Client: A phenylalanine on one of the target's helices stands out at this site, among leucines and methionines. The target is a DNA repair protein from Chitinophagaceae, and the design is an 88-residue minibinder.

Target sequence: MNIRLKPHQKIHIQSSSDIYQILQPIFRRYSKLDRDREHLWMMTLDGSQTVRKLELLGLGTQRTVLIDPMEVYHRALLRRAASIVVIHNHPSGSLKPSRADKTATEKLMEASRFLNIRLLDHLIISEDEYFSFLDQGVFETLAPDNDPGLETRKLIMFNSILAMD

Starting binder: MKAASIFFLITFLVQIIKRAPGDRDILLDAFLDELFQMDPSLEKDEETIREIVFYAVGKTGKQLKEVYDKLKANPNATVEDILKYVLQ

Backbone model:
Amino acid sequence: MNIRLKPHQKIHIQSSSDIYQILQPIFRRYSKLDRDREHLWMMTLDGSQTVRKLELLGLGTQRTVLIDPMEVYHRALLRRAASIVVIHNHPSGSLKPSRADKTATEKLMEASRFLNIRLLDHLIISEDEYFSFLDQGVFETLAPDNDPGLETRKLIMFNSILAMD
Amino acid sequence: MKAASIFFLITFLVQIIKRAPGDRDILLDAFLDELFQMDPSLEKDEETIREIVFYAVGKTGKQLKEVYDKLKANPNATVEDILKYVLQ
Repeated sequence: MNIRLKPHQKIHIQSSSDIYQILQPIFRRYSKLDRDREHLWMMTLDGSQTVRKLELLGLGTQRTVLIDPMEVYHRALLRRAASIVVIHNHPSGSLKPSRADKTATEKLMEASRFLNIRLLDHLIISEDEYFSFLDQGVFETLAPDNDPGLETRKLIMFNSILAMD
Repeated sequence: MKAASIFFLITFLVQIIKRAPGDRDILLDAFLDELFQMDPSLEKDEETIREIVFYAVGKTGKQLKEVYDKLKANPNATVEDILKYVLQ
């Protein structure tokens, strides 16, 4: 679902705060009932890190497909994105990344290396605050540059593709 | 870029196309733009790569894995060799 951005929101992103300043008012406009559901947004940016689009990719229930790398990069290719940001909330209002959040982020970081579409950040947001994977150094802990398991992860992803007959 | 790596990227695209076949042409064009930014020498192979994607979309996961395994076993494989293996 495309979220209409005003021209002044299509800014050059210099920090995670710039991302949150766009997302916070959008999230605050939701009803209380809707804010208690898990939302996944994707922001697409051009080669100069200027915001092009914001999309709601998913709306969670008990069986959330919170972050599906195939869906994220499908949308990123359609938009000709140079880079992306993924944003979500927790129904509890917690900003703490879960194990599932970290695992999904690892998969996105691996897929970004394959498609030359950079994952700039992953934000967890609430009405008043946010957590940035980039600012808090979580990216550095999840995907070191010289990962000896990279070929094994390629095979796991390839076998997952095979299962999609 | 090695042929096995090119084909791995193609299988990733193929699975995206299978989820949304109406977007095939847009997805293929966007993919080629990204691929050519990564390795501009592949621009001469554009039509061959389009052909590879066309036939790969009709393949099962098992068939795609067989092609990938052949390409990994031949580190000197060319883009034309990818098409040969997909057509077998």

Consultant: That is the target's Phe114. The binder's helix 1 lies against it and against target Met70, Phe158 and Ile161, while helix 2 covers target His74, Leu77 and Leu78. All structures and outcomes here are computed predictions, with no laboratory measurement behind them. Each trial is compared with the parent sequence, meaning the best design so far.

Client: What does Q15M do, in helix 1?

Consultant: It ranks about level, so the parent sequence stays. Binder Gln15 rests on target Ile161 and hydrogen-bonds to its backbone. Methionine gives up that bond but extends to target Leu162 and Asp165, which may be an even trade.

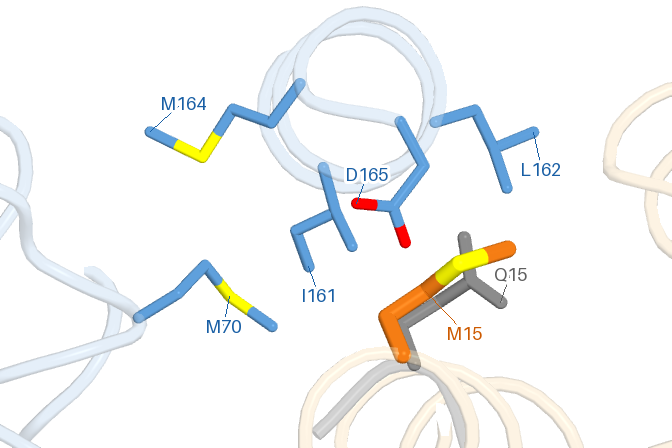
Q15M, with the old side chain gray, the new one orange, and target Met70, Ile161, Leu162, Met164 and Asp165 blue. These views use one predicted model apiece and draw its polar contacts as dashes; a bond that most other predictions lack is treated as absent in the text.

Client: And D29V, in helix 2?

Consultant: Predicted affinity falls sharply, and the variant has no reliable pose. Binder Asp29 only grazes target Arg80, so contacts don't explain the drop. Valine's poor fit to helices could contribute.

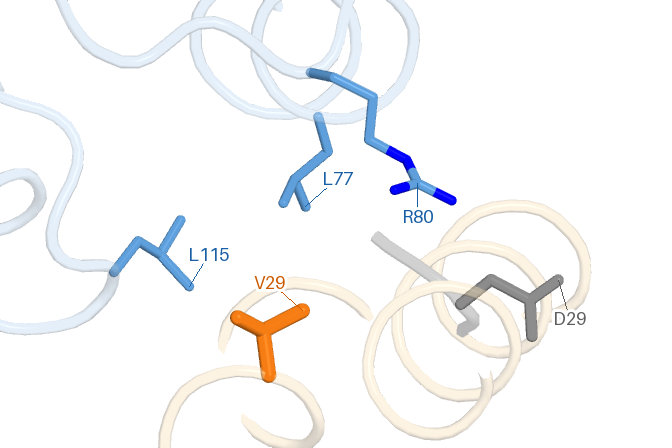
D29V laid onto the earlier design's pose, with target Leu77, Arg80 and Leu115.

Client: How about Q37E+G61P?

Consultant: The pair ranks worse and cannot be placed with confidence. In the parent sequence, Gln37 of helix 2 brushes target Asn116, and the backbone of Gly61 in helix 4 hydrogen-bonds to target Asp165. Proline lacks a backbone NH and might break that bond, but either substitution could be responsible.

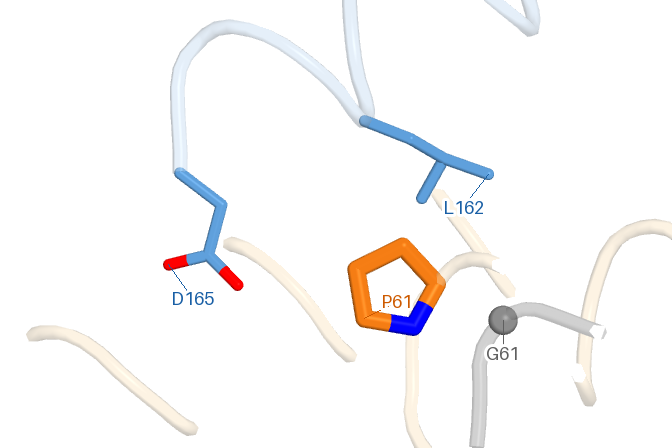
G61P beside target Leu162 and Asp165.

Client: What comes of F8L+D23N?

Consultant: It is far inferior by the score, with an uncertain binding mode. Binder Phe8 in helix 1 lies against target Phe114, Met157 and Phe158, while binder Asp23 in helix 2 hydrogen-bonds to target His74 and touches Leu78. An aromatic ring and a charge go together, so their effects can't be separated.

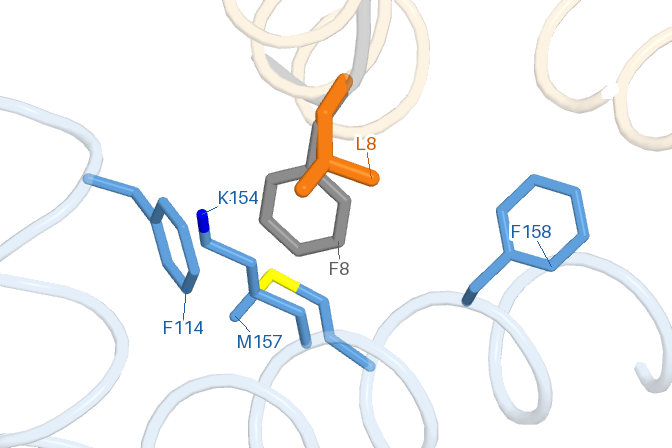
F8L with target Phe114, Lys154, Met157 and Phe158.

Client: And A30L, in helix 2?

Consultant: This ranks far worse, and no dependable pose emerges. Binder Ala30 sits against target Leu77 and Arg80. Leucine may be awkward to accommodate in this particular sequence, though without a pose that remains a guess.

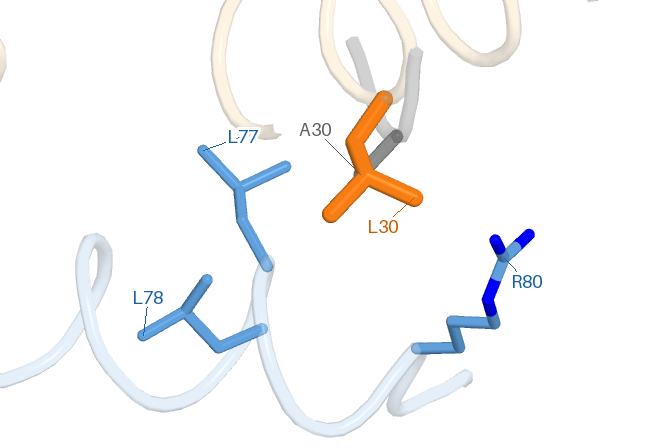
A30L near target Leu77, Leu78 and Arg80.

Client: What about reversing a charge in that helix with E34K?

Consultant: Predicted affinity rises, and E34K joins the parent sequence. Binder Glu34 hydrogen-bonds to target Asn116. Lysine bonds to the backbones of target Ala81 and Asn116 and lies along Asn116 and Ile117. Its amine suits backbone carbonyls and its long stem can cover nonpolar surface, which plausibly explains the gain. Binder Gln37 also gains a hydrogen bond to target Asn116, while binder Ile16 leaves target Met70.

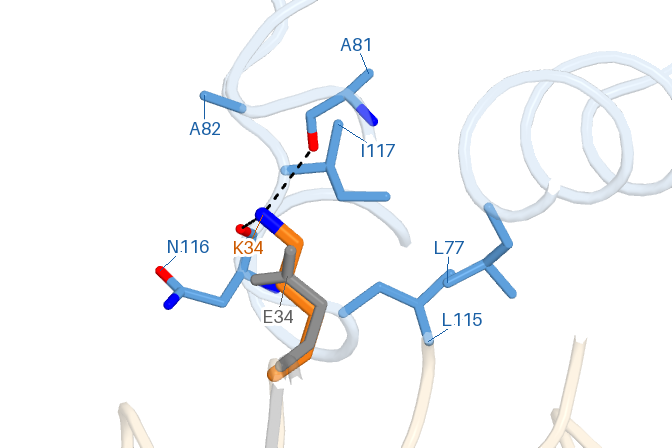
E34K among target Leu77, Ala81, Ala82, Leu115, Asn116 and Ile117.

Client: How does I26F+L27V fare?

Consultant: It is inferior by the score. On the binder's helix 2, Phe26 keeps isoleucine's contact with target Leu78 and adds Arg80. Binder Leu27 spans target His74, Leu77 and Leu78, whereas the shorter valine misses His74. That lost reach may be the cost, but the trial doesn't isolate it.

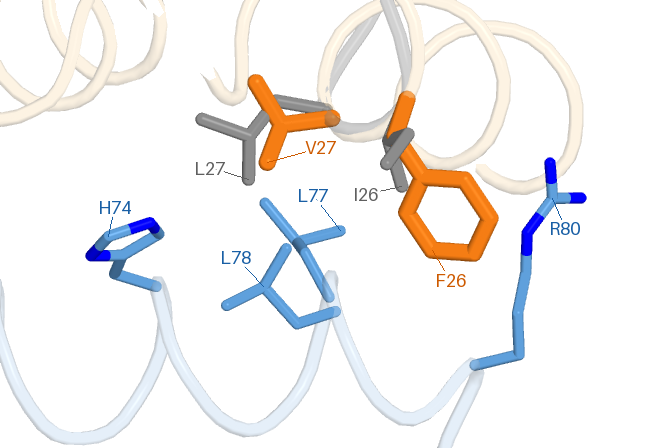
I26F+L27V against target His74, Leu77, Leu78 and Arg80.

Client: What happens with D23F?

Consultant: There is a large fall in predicted affinity, and the pose becomes uncertain. Phenylalanine cannot make binder Asp23's hydrogen bond to target His74, which suggests that a suitable polar partner matters more here than hydrophobic bulk.

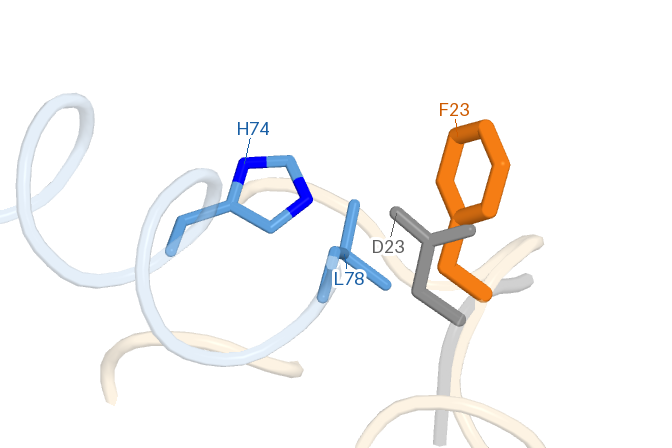
D23F beside target His74 and Leu78.

Client: And R19K, in helix 1?

Consultant: It ranks worse. Binder Arg19 forms a salt bridge with target Asp68 and leans on Met70 and Met164, while lysine makes no lasting contact. Charge alone seems insufficient without arginine's reach and broad, flat tip.

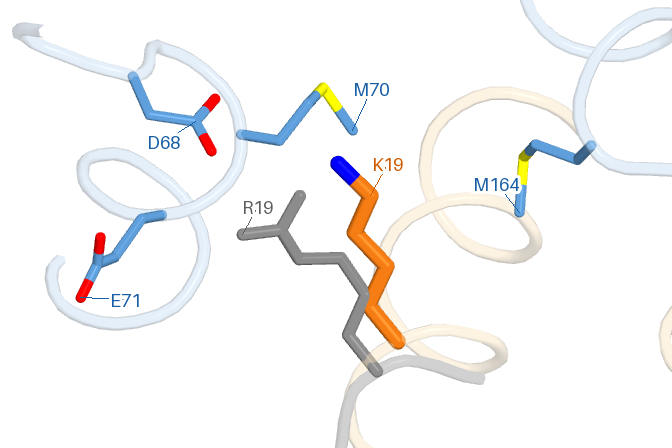
R19K with target Asp68, Met70, Glu71 and Met164.

Client: What does L13I do?

Consultant: Predicted affinity hardly moves, so the binder keeps Leu13. Either side chain at this helix 1 position only skims target Leu77. Binder Ile16 regains target Met70 and binder Met38 meets target Phe114, with no evident benefit.

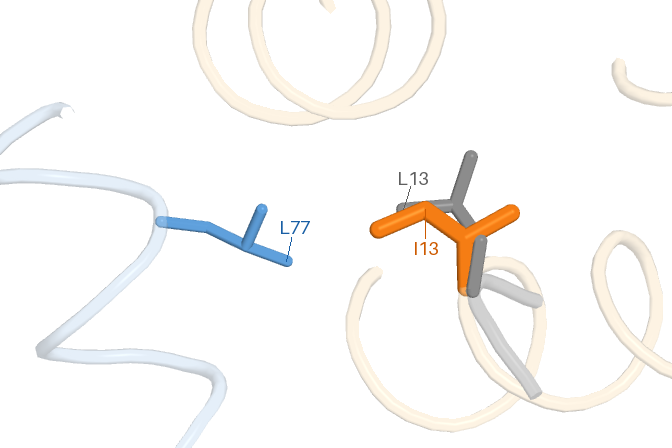
L13I near target Leu77.

Client: And L9S, in the same helix?

Consultant: It is far superior by the score and is carried forward with E34K. Binder Leu9 simply rests against target Phe114. Serine keeps that contact and hydrogen-bonds to the residue's backbone. Binder Thr11, Phe12 and Ile16 also pick up target Leu162, Tyr73 and Met70, respectively, although binder Lys34 loses its bond to the backbone of target Asn116. A small hydroxyl side chain may anchor the helix while letting it settle more snugly.

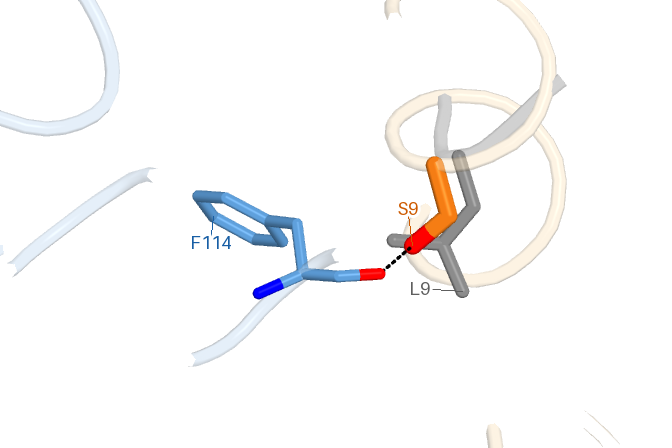
L9S beside target Phe114.

Client: How does D29E compare?

Consultant: The ranking is essentially unchanged, and the substitution isn't kept. Both acids make only glancing contact with target Arg80. Given the valine result, binder position 29 may prefer a negative charge or a side chain without branching next to the backbone.

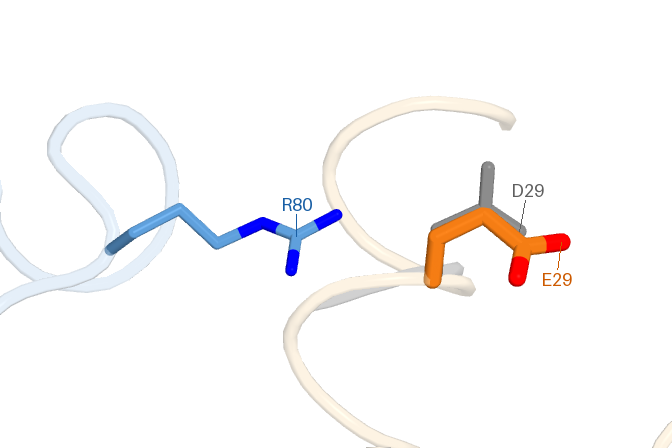
D29E near target Arg80.

Client: What about Q15D+L27A?

Consultant: Predicted affinity falls steeply. In this parent sequence, Gln15 hydrogen-bonds to the backbones of target Ile161 and Met164. Aspartate touches target Met70 and Ile161 without those bonds, putting a charge against nonpolar surface. Binder Ala27 loses target His74 and scarcely reaches Leu77 and Leu78. Both changes could hurt. Elsewhere, contacts from binder Phe12 to target Tyr73 and from binder Lys65 to target Leu162 vanish, though binder Lys72 gains a salt bridge to target Glu151.

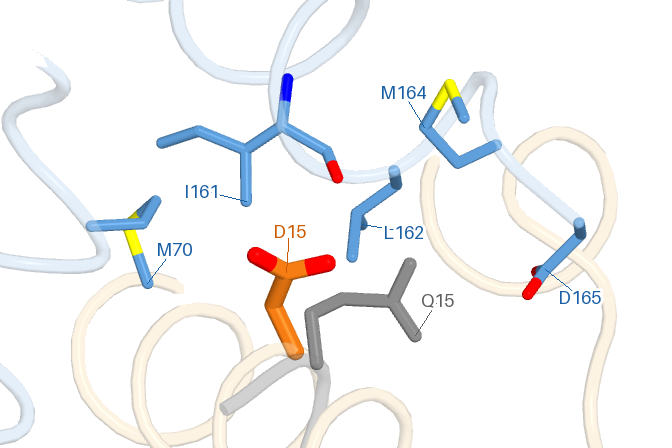
Q15D among target Met70, Ile161, Leu162, Met164 and Asp165.

Client: And F8Q+Q15F?

Consultant: That ranks better, and both enter the parent sequence. Binder Gln8 still touches target Phe114 and Phe158. Binder Phe15 exchanges glutamine's backbone bonds for broad contact across target Ile161, Leu162, Met164 and Asp165. Meanwhile binder Thr11 and Leu64 lose target Leu162, and binder Phe12 loses target Met157. The new ring's coverage may outweigh these losses, but neither substitution is tested alone.

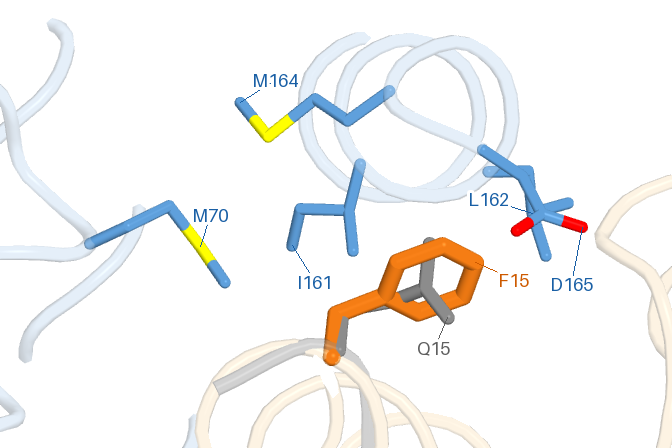
Q15F among target Met70, Ile161, Leu162, Met164 and Asp165.

Client: What comes of D23E+A30L?

Consultant: It roughly ties with the parent sequence, which stays. Binder Glu23 preserves the hydrogen bond to target His74 but leaves Leu78, which binder Leu30 now reaches alongside Leu77 and Arg80. Binder Asp33 loses its salt bridge to target Arg80, and binder Ile16 loses target Tyr73. So leucine can fit at position 30, perhaps because of Glu23 or the substitutions adopted since its earlier trial.

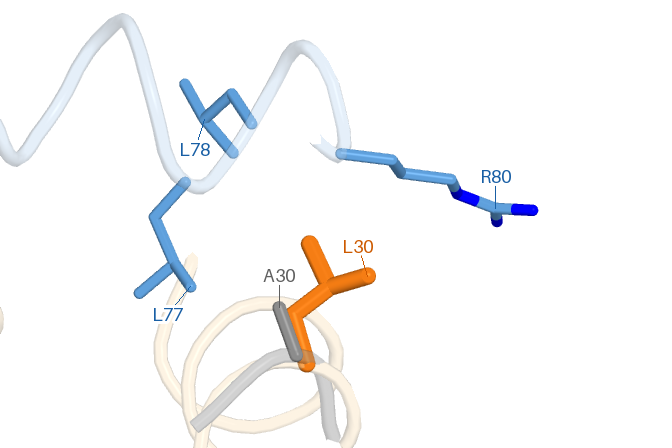
A30L with target Leu77, Leu78 and Arg80.

Client: How does S9Q+F15K fare?

Consultant: By the score, it is inferior. Binder Gln9 touches target Phe114 but lacks serine's backbone bond. Binder Lys15 still lies against target Ile161 and Leu162 and bonds to the backbones of Leu162 and Met164, but loses the ring's wider packing. Binder Lys18's salt bridge to target Asp165 also goes, as do contacts from binder Ile16 to target Tyr73 and binder Lys34 to target Leu115. Either substitution might account for the result.

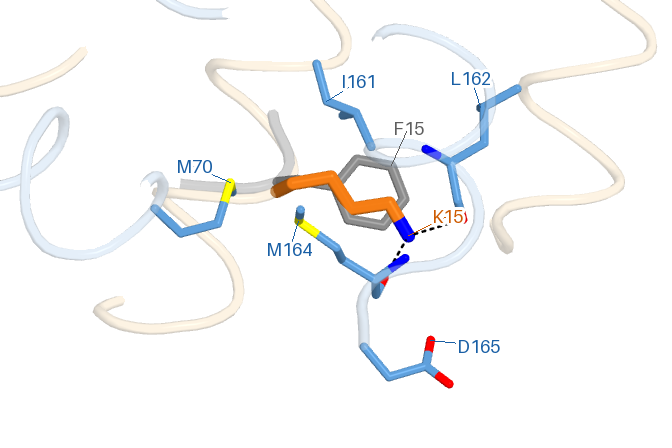
F15K among target Met70, Ile161, Leu162, Met164 and Asp165.

Client: Which design ranks best overall?

Consultant: The one carrying F8Q+L9S+Q15F+E34K. It ranks far better than the start, and its interface is predicted with confidence.

Its sequence is: MKAASIFQSITFLVFIIKRAPGDRDILLDAFLDKLFQMDPSLEKDEETIREIVFYAVGKTGKQLKEVYDKLKANPNATVEDILKYVLQ

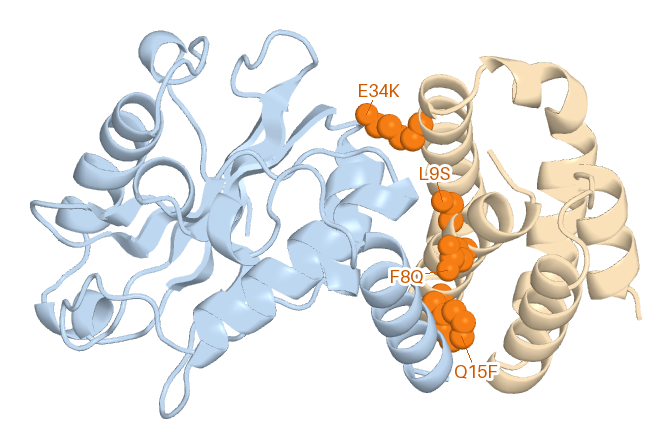
The whole final complex, with the target pale blue, the binder pale orange, and side chains that differ from the start as orange spheres.

Client: So what does this target want from a binder?

Consultant: The predictions favor a hydrophobic center edged by polar groups that reach the target's backbone. On binder helix 1, that means a small hydrogen-bonding serine at 9 beside target Phe114, and arginine at 19 for target Asp68. Phenylalanine at 15, over target Ile161 and Leu162, is favored in combination with glutamine at 8. Binder Phe12 and Ile16 cover target Met70 and Tyr73, though neither is varied.

On binder helix 2, the predictions favor an acid at 23 for target His74, leucine at 27 across target His74, Leu77 and Leu78, and lysine at 34 for the backbone of target Ala81.

They disfavor lysine at binder position 19, phenylalanine at 23 and valine at 29, while leucine at 30 depends on the surrounding sequence. Less certainly, because the evidence comes from paired substitutions, they argue against shortening Leu27, putting a charge at 15 or placing proline at 61.